# A helical minibinder for a DUF4390 domain-containing protein

The surface this binder covers is largely nonpolar and comes in two parts: a helix rich in alanine and leucine near the target's N terminus, and a distant stretch of sequence bearing prolines, phenylalanines and an arginine. The target is a DUF4390 domain-containing protein from Xanthomonadales, and the binder is a 71-residue chain that lays two helices against it.

Target sequence: MPCWRVASTLAMAALLGGCGLGETPERAEILVVRRAASDSLEITQQLRFSEHMRETLDNGIPLRLAYRIDWCDRRRGEGQVIELRYSPLSRDYRMRRLADGEDRRFSRSSALFAALDRVRLPVKGDIPDCGGQISVALDLTSLPTPLRFPAFLEPSQWRLVSPEHAWSAAQP

Starting binder: DPDFSEEEKKEFREEFDELLKEAMKELLKEFKEYLKENGFSEEEIKEMIKYARQYIEDKREELFEAFLAAQ

Folding the sequences together gives this model.
Amino acid sequence: MPCWRVASTLAMAALLGGCGLGETPERAEILVVRRAASDSLEITQQLRFSEHMRETLDNGIPLRLAYRIDWCDRRRGEGQVIELRYSPLSRDYRMRRLADGEDRRFSRSSALFAALDRVRLPVKGDIPDCGGQISVALDLTSLPTPLRFPAFLEPSQWRLVSPEHAWSAAQP
Amino acid sequence: DPDFSEEEKKEFREEFDELLKEAMKELLKEFKEYLKENGFSEEEIKEMIKYARQYIEDKREELFEAFLAAQ
């Protein structure tokens, strides 16, 4: 039978999410991927964090960026995580690669966000000349339980997902 | 709201309560399916649904005021 009651449900959902039924802004794009070493990628990217994401970070709640890497010559891909955190004890921002535990510290959030324009990811095995595909997303499943439903309701404030970016590593 | 009688506000409250009940049911169903697709256990899902219900209840009066303003 007709879907007009669904429209009322969507109106109520919009009220729960504030202005939330507009287009979700693009908040992530991978611009360049290159082989920095035989087992390391360098990624140039644009990440645009919302006010909600920045407030979450400033409250000491970690944000995790999950990279998905699909290699051109292999069936199984590879995942990498960069964790962002504000530490109120030391009053600094931290960028941590979970794969090797590298930890970079920044006195201001603007410095952290500027450093995210170019990151390095360690990878397993030799990087093939044919390259592959890569994407990045904010991992919403890593949020604390009280934030998971608000984040589900407001993708315009919480969705940070890049398109897949194809690249090759052919040697000069 | 000075524009509505006490009986009109009571009728609006009853209508609002039914709409919110239906919206909660649908939103929590969608949220539960989302959590299952992301591999959460039934125990984790129960706890997250509890928080989601409380989040909606905490906004009940704000939502009612918005509902009245739209009338």

Nothing here rests on a binding experiment, as every structure and outcome is computed. Each design makes one substitution in the baseline, the best binder up to that point.

## L27->K

L27, in the binder's first helix, rests on the target's L153. What happens when lysine takes its place?

Predicted binding is improved, and K27 joins the baseline. The lysine keeps L153 and also reaches the target's L16, while the binder's L19 gains contact with S8 and M12, and its E30 with F152. Lysine's long hydrocarbon stem can probably pack between the two leucines while its charged tip stays in water.

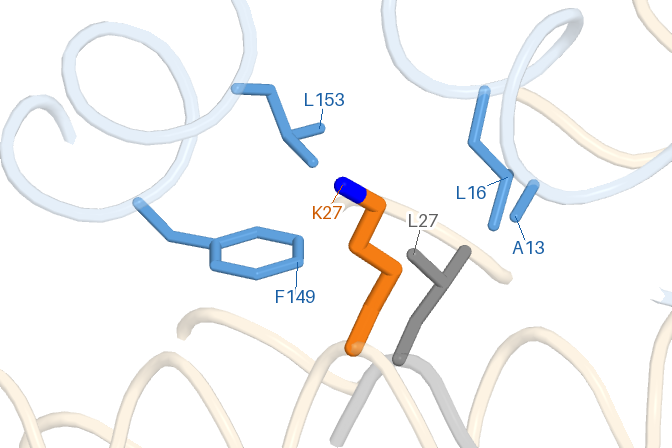
L27->K near the target's A13, L16, F149 and L153, with the old side chain gray, the new one orange and target residues blue. These views use one predicted model apiece and draw its polar contacts as dashes; the text goes by what most predictions agree on, which may be fewer bonds.

## Y34->W

Further along that helix, Y34 lies against the target's F152. How does tryptophan fare here?

Predicted affinity increases, so W34 is carried forward. It retains F152 and adds the target's L140 and T141. The double ring likely covers nonpolar surface beyond tyrosine's reach.

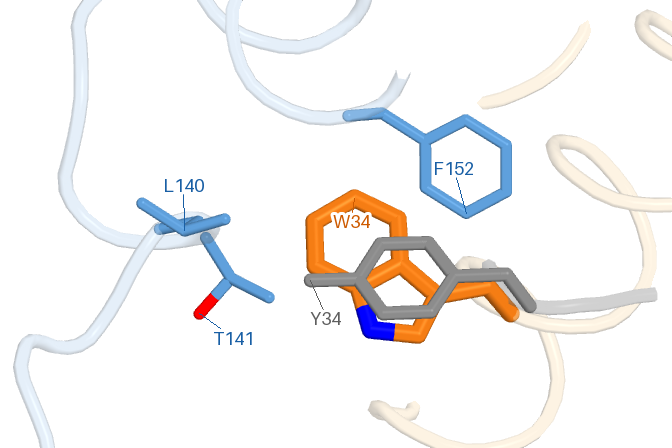
Y34->W with the target's L140, T141 and F152.

## F16->V

The binder's F16 packs against the target's M12. What does a smaller hydrophobic residue do?

This design is predicted to bind more weakly and is dropped. Valine only grazes M12, the binder shifts, and its L19 and A23 lose contacts along the target's A7, S8 and M12. The ring's bulk seems to help seat this end of the helix.

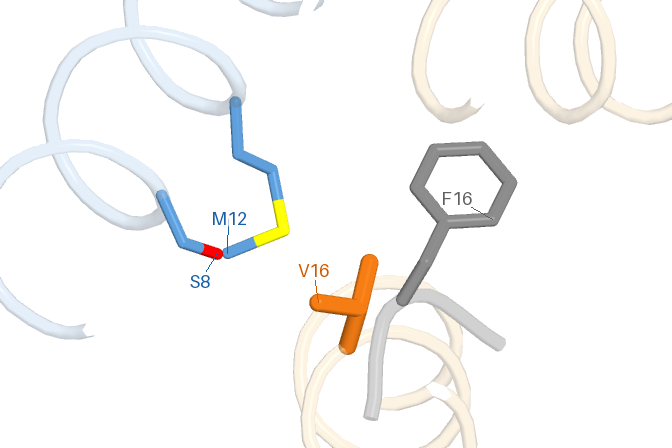
F16->V with the target's S8 and M12.

## L20->Y

One turn along, the binder's L20 touches the target's M12 and L16. What follows from putting tyrosine there?

Predicted binding is reduced, and leucine stays. Tyrosine loses L16 and hardly meets M12. Although the binder's K27 touches L16 in this model, its Q71 loses a hydrogen bond to the backbone of the target's V6. A flat, rigid ring may fit this spot less well than leucine's branched end.

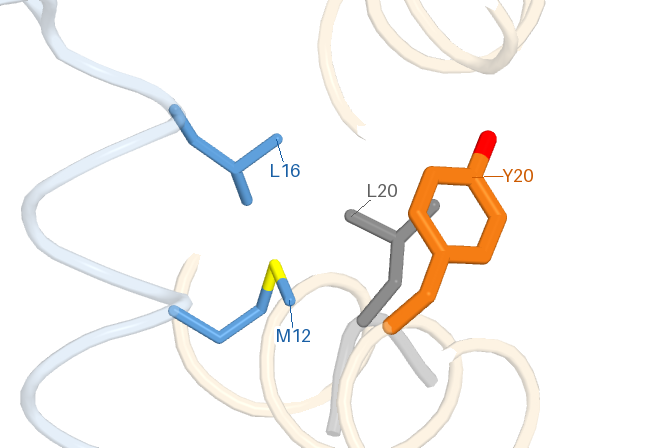
L20->Y with the target's M12 and L16.

## F31->W

F31, in the first helix, sits against the target's R148, F149 and F152. What is the effect of enlarging it to tryptophan?

Predicted affinity decreases sharply, so F31 is kept. The binder can no longer be placed reliably on the target, leaving no new contacts to interpret. One possibility is that this site holds a single ring but has no room for a fused pair.

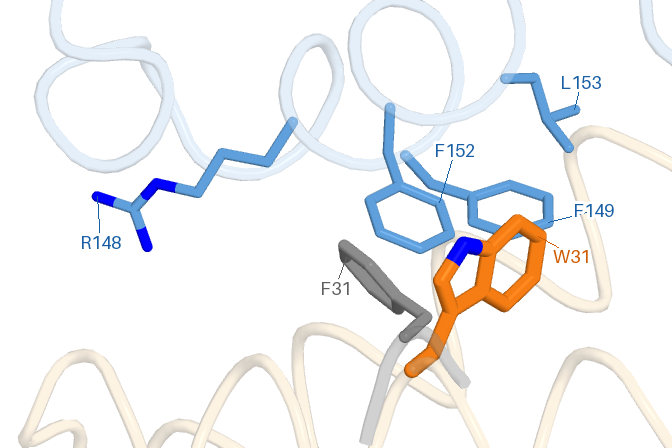
F31->W, laid onto the baseline pose, with the target's R148, F149, F152 and L153.

## Y55->L

In the binder's second helix, Y55 spans the target's F149, P150 and L153. How does leucine compare?

The design is predicted to bind far more weakly and is discarded. Its position on the target is too uncertain to read contacts from. Aromatic faces pack well against proline and other rings, and leucine probably cannot supply that broad surface.

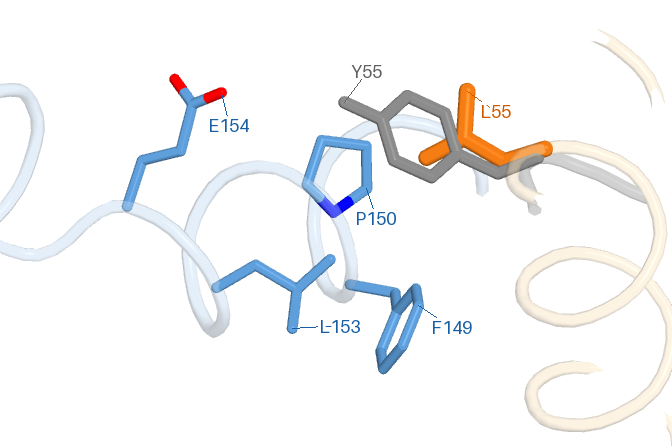
Y55->L, laid onto the baseline pose, with the target's F149, P150, L153 and E154.

## M48->N

M48, also in the second helix, packs on the target's T145 and R148. What does a shorter, polar asparagine do there?

This design is predicted to bind more tightly, and N48 enters the baseline. Asparagine still touches T145 and now forms a hydrogen bond with R148, while the binder's K27 picks up F149. The amide oxygen is plausibly a better partner for arginine than methionine's nonpolar chain.

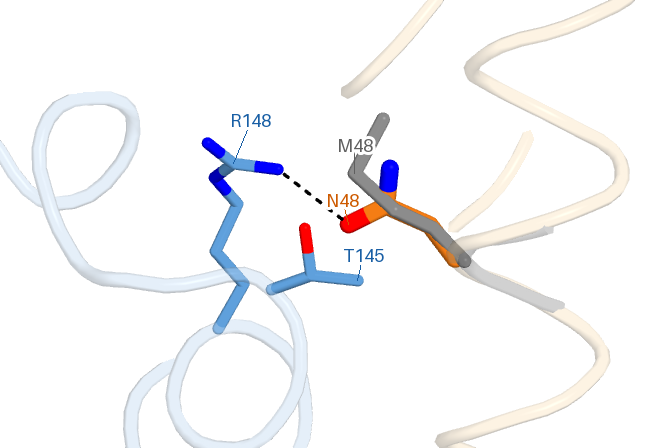
M48->N with the target's T145 and R148.

## F31->Y

Back at the binder's F31, against the target's R148, F149 and F152, what comes of adding a hydroxyl?

Predicted binding is essentially unchanged, and the baseline keeps phenylalanine. Tyrosine preserves the packing and hydrogen-bonds to the backbone of F149. The binder's W34 gains R148, while its K27 loses F149. The new bond may only repay the cost of taking the hydroxyl out of water. Taken with the tryptophan result, this suggests a site shaped for a single ring.

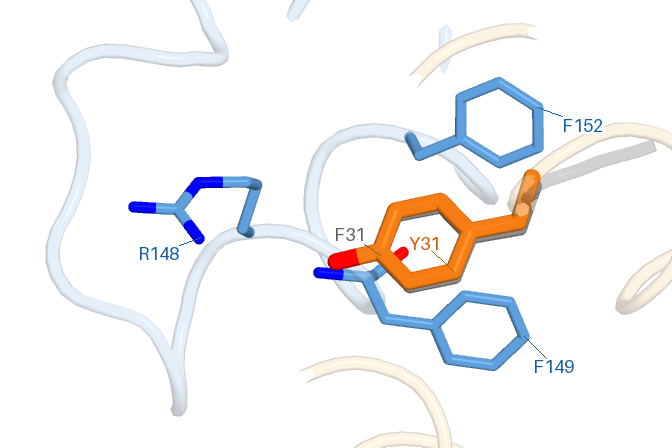
F31->Y with the target's R148, F149 and F152.

## E22->Y

E22, in the first helix, leans on the target's T9. What changes with tyrosine?

Predicted affinity stays about level, so E22 remains. The ring also meets only T9, and the binder's L19, A23 and F67 lose contact with the target's A7, A13 and V6, respectively. The extra bulk apparently finds nothing more to cover.

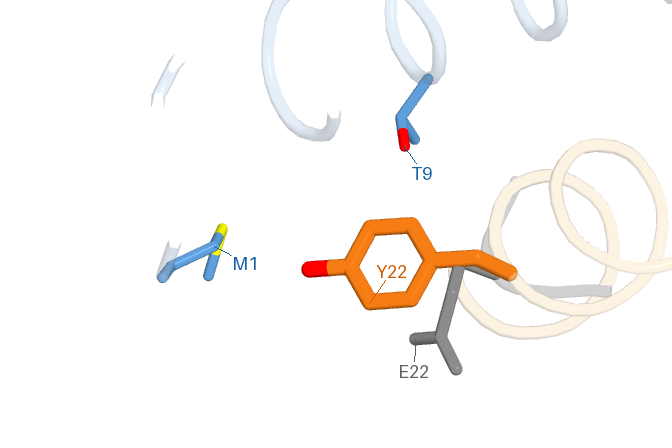
E22->Y with the target's M1 and T9.

## E26->S

The binder's E26 just brushes the target's T9. Does shortening it to serine matter?

Predicted binding is about the same, and the substitution is not adopted. Serine has no lasting contact with the target, which suggests that the glutamate contributes little.

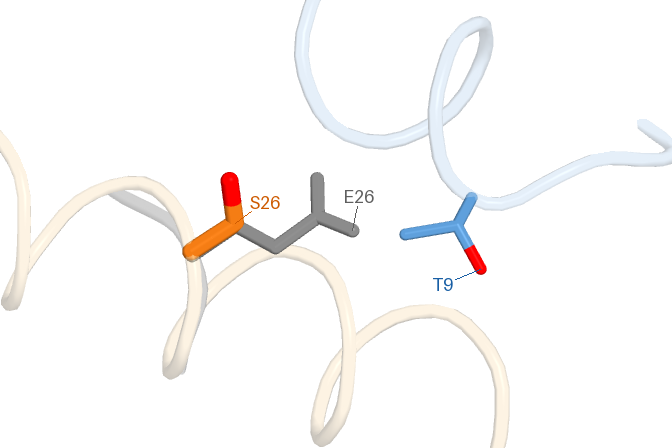
E26->S with the target's T9.

## A52->D

A52, in the second helix, faces the target's F149. What happens with aspartate here?

Predicted binding is greatly reduced, and alanine stays. Aspartate still touches F149, and the only contact lost is between the binder's L19 and the target's A7, so the contacts alone do not explain the drop. A likely cause is the cost of burying a negative charge against a nonpolar ring.

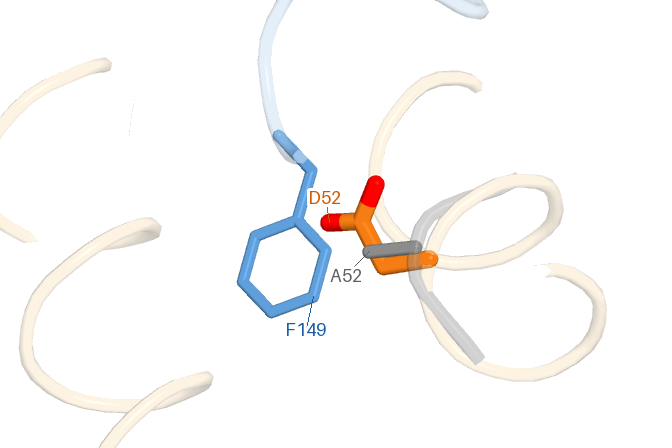
A52->D with the target's F149.

## A23->S

The binder's A23 nestles against the target's M12 and A13. How does serine behave in its place?

Predicted affinity hardly moves, and A23 is retained. Serine lightly touches M12, A13 and L16, and the binder's M24 gains L16. Meanwhile its L19 loses A7, F67 loses M12, and Q71 loses its hydrogen bond to V6. Serine may be small enough to pass with only local adjustment.

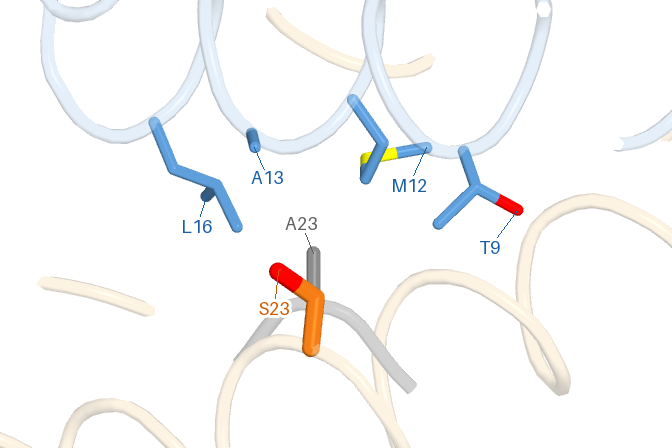
A23->S with the target's T9, M12, A13 and L16.

## E47->H

E47, in the second helix, makes a glancing contact with the target's T145. What does histidine make of it?

Predicted binding is effectively unchanged, so the baseline stands. Histidine packs more fully on T145, but a contact at the rim probably buries too little to count.

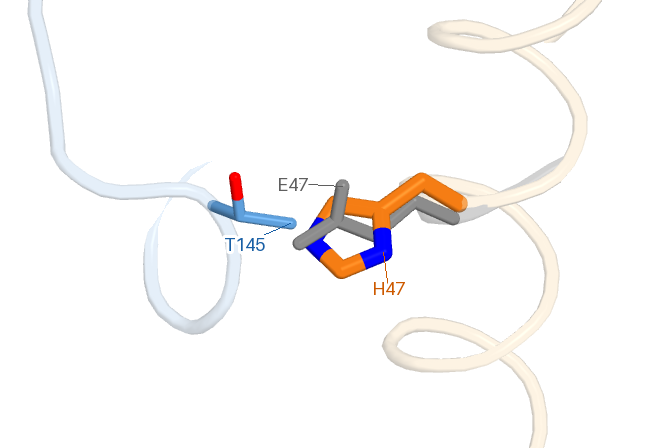
E47->H with the target's T145.

## E26->Y

Return to the binder's E26 and its faint contact with the target's T9. How does a large ring perform?

The design is predicted to bind about as tightly as the baseline and is set aside. Tyrosine reaches the target's A13 instead. With serine equally neutral, this position appears exposed and permissive.

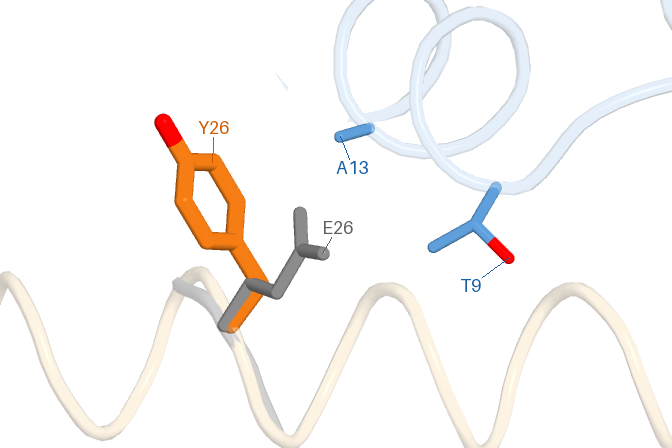
E26->Y with the target's T9 and A13.

## A23->V

The binder's A23 again lies on the target's M12 and A13. What does valine's branching do?

Predicted affinity is much the same, and alanine remains. Valine touches T9, M12 and L16, and the binder's M24 gains L16, but its L19, L20 and F67 lose A7, L16 and M12, respectively. As with serine, contacts seem to be redistributed without net benefit.

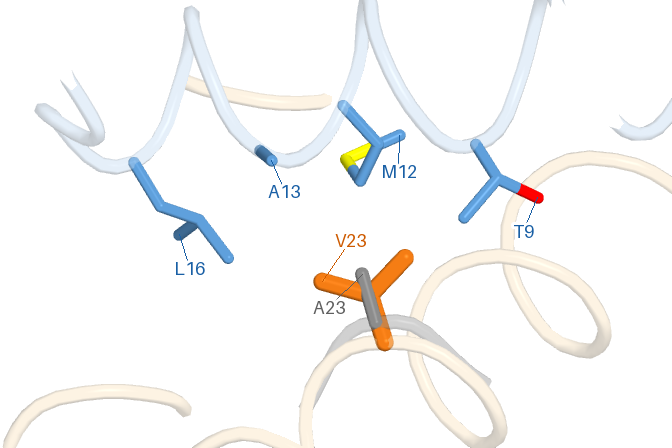
A23->V with the target's T9, M12, A13 and L16.

## E22->W

The binder's E22 rests on the target's T9. What does tryptophan bring?

Predicted binding is once more unchanged, and E22 is kept. Tryptophan touches only T9, and the same neighboring contacts disappear as with tyrosine. Neither ring seems to find a pocket here.

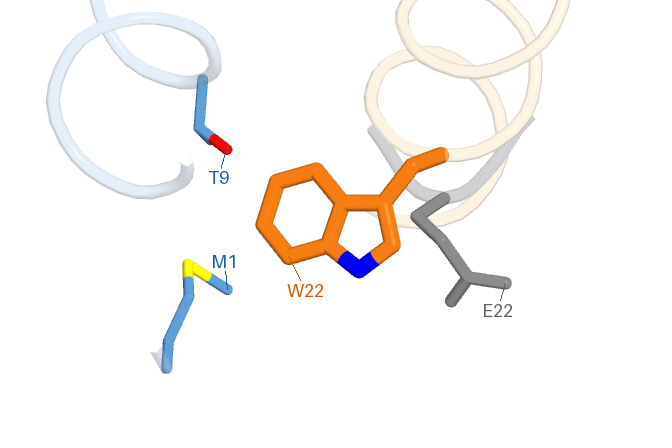
E22->W with the target's M1 and T9.

## The resulting binder

The best design combines L27->K, Y34->W and M48->N. It is predicted to bind far more tightly than the starting binder, with a confidently modelled interface.

Final binder: DPDFSEEEKKEFREEFDELLKEAMKEKLKEFKEWLKENGFSEEEIKENIKYARQYIEDKREELFEAFLAAQ

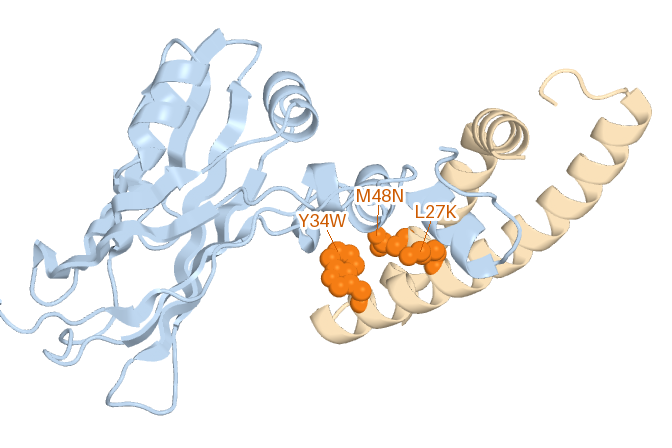
The whole final complex, with the target pale blue, the binder pale orange and the side chains that differ from the start as orange spheres.

## What this target wants

The predictions favor close, nonpolar packing around the target's F149. On the binder, that means a single aromatic ring at 31, tyrosine at 55 and a small, uncharged alanine at 52. Beside this core, they favor tryptophan at 34 to cover the target's L140, T141 and F152, asparagine at 48 to hydrogen-bond with R148, and lysine at 27 to lie along F149 and L153.

Against the target's M12 and L16, the models favor keeping the binder's F16 and L20. Binder positions 22, 23, 26 and 47 tolerate the substitutions tried, with no predicted gain. The changes to avoid, on these predictions, are above all tryptophan at 31, leucine at 55 and aspartate at 52, followed by valine at 16 and tyrosine at 20.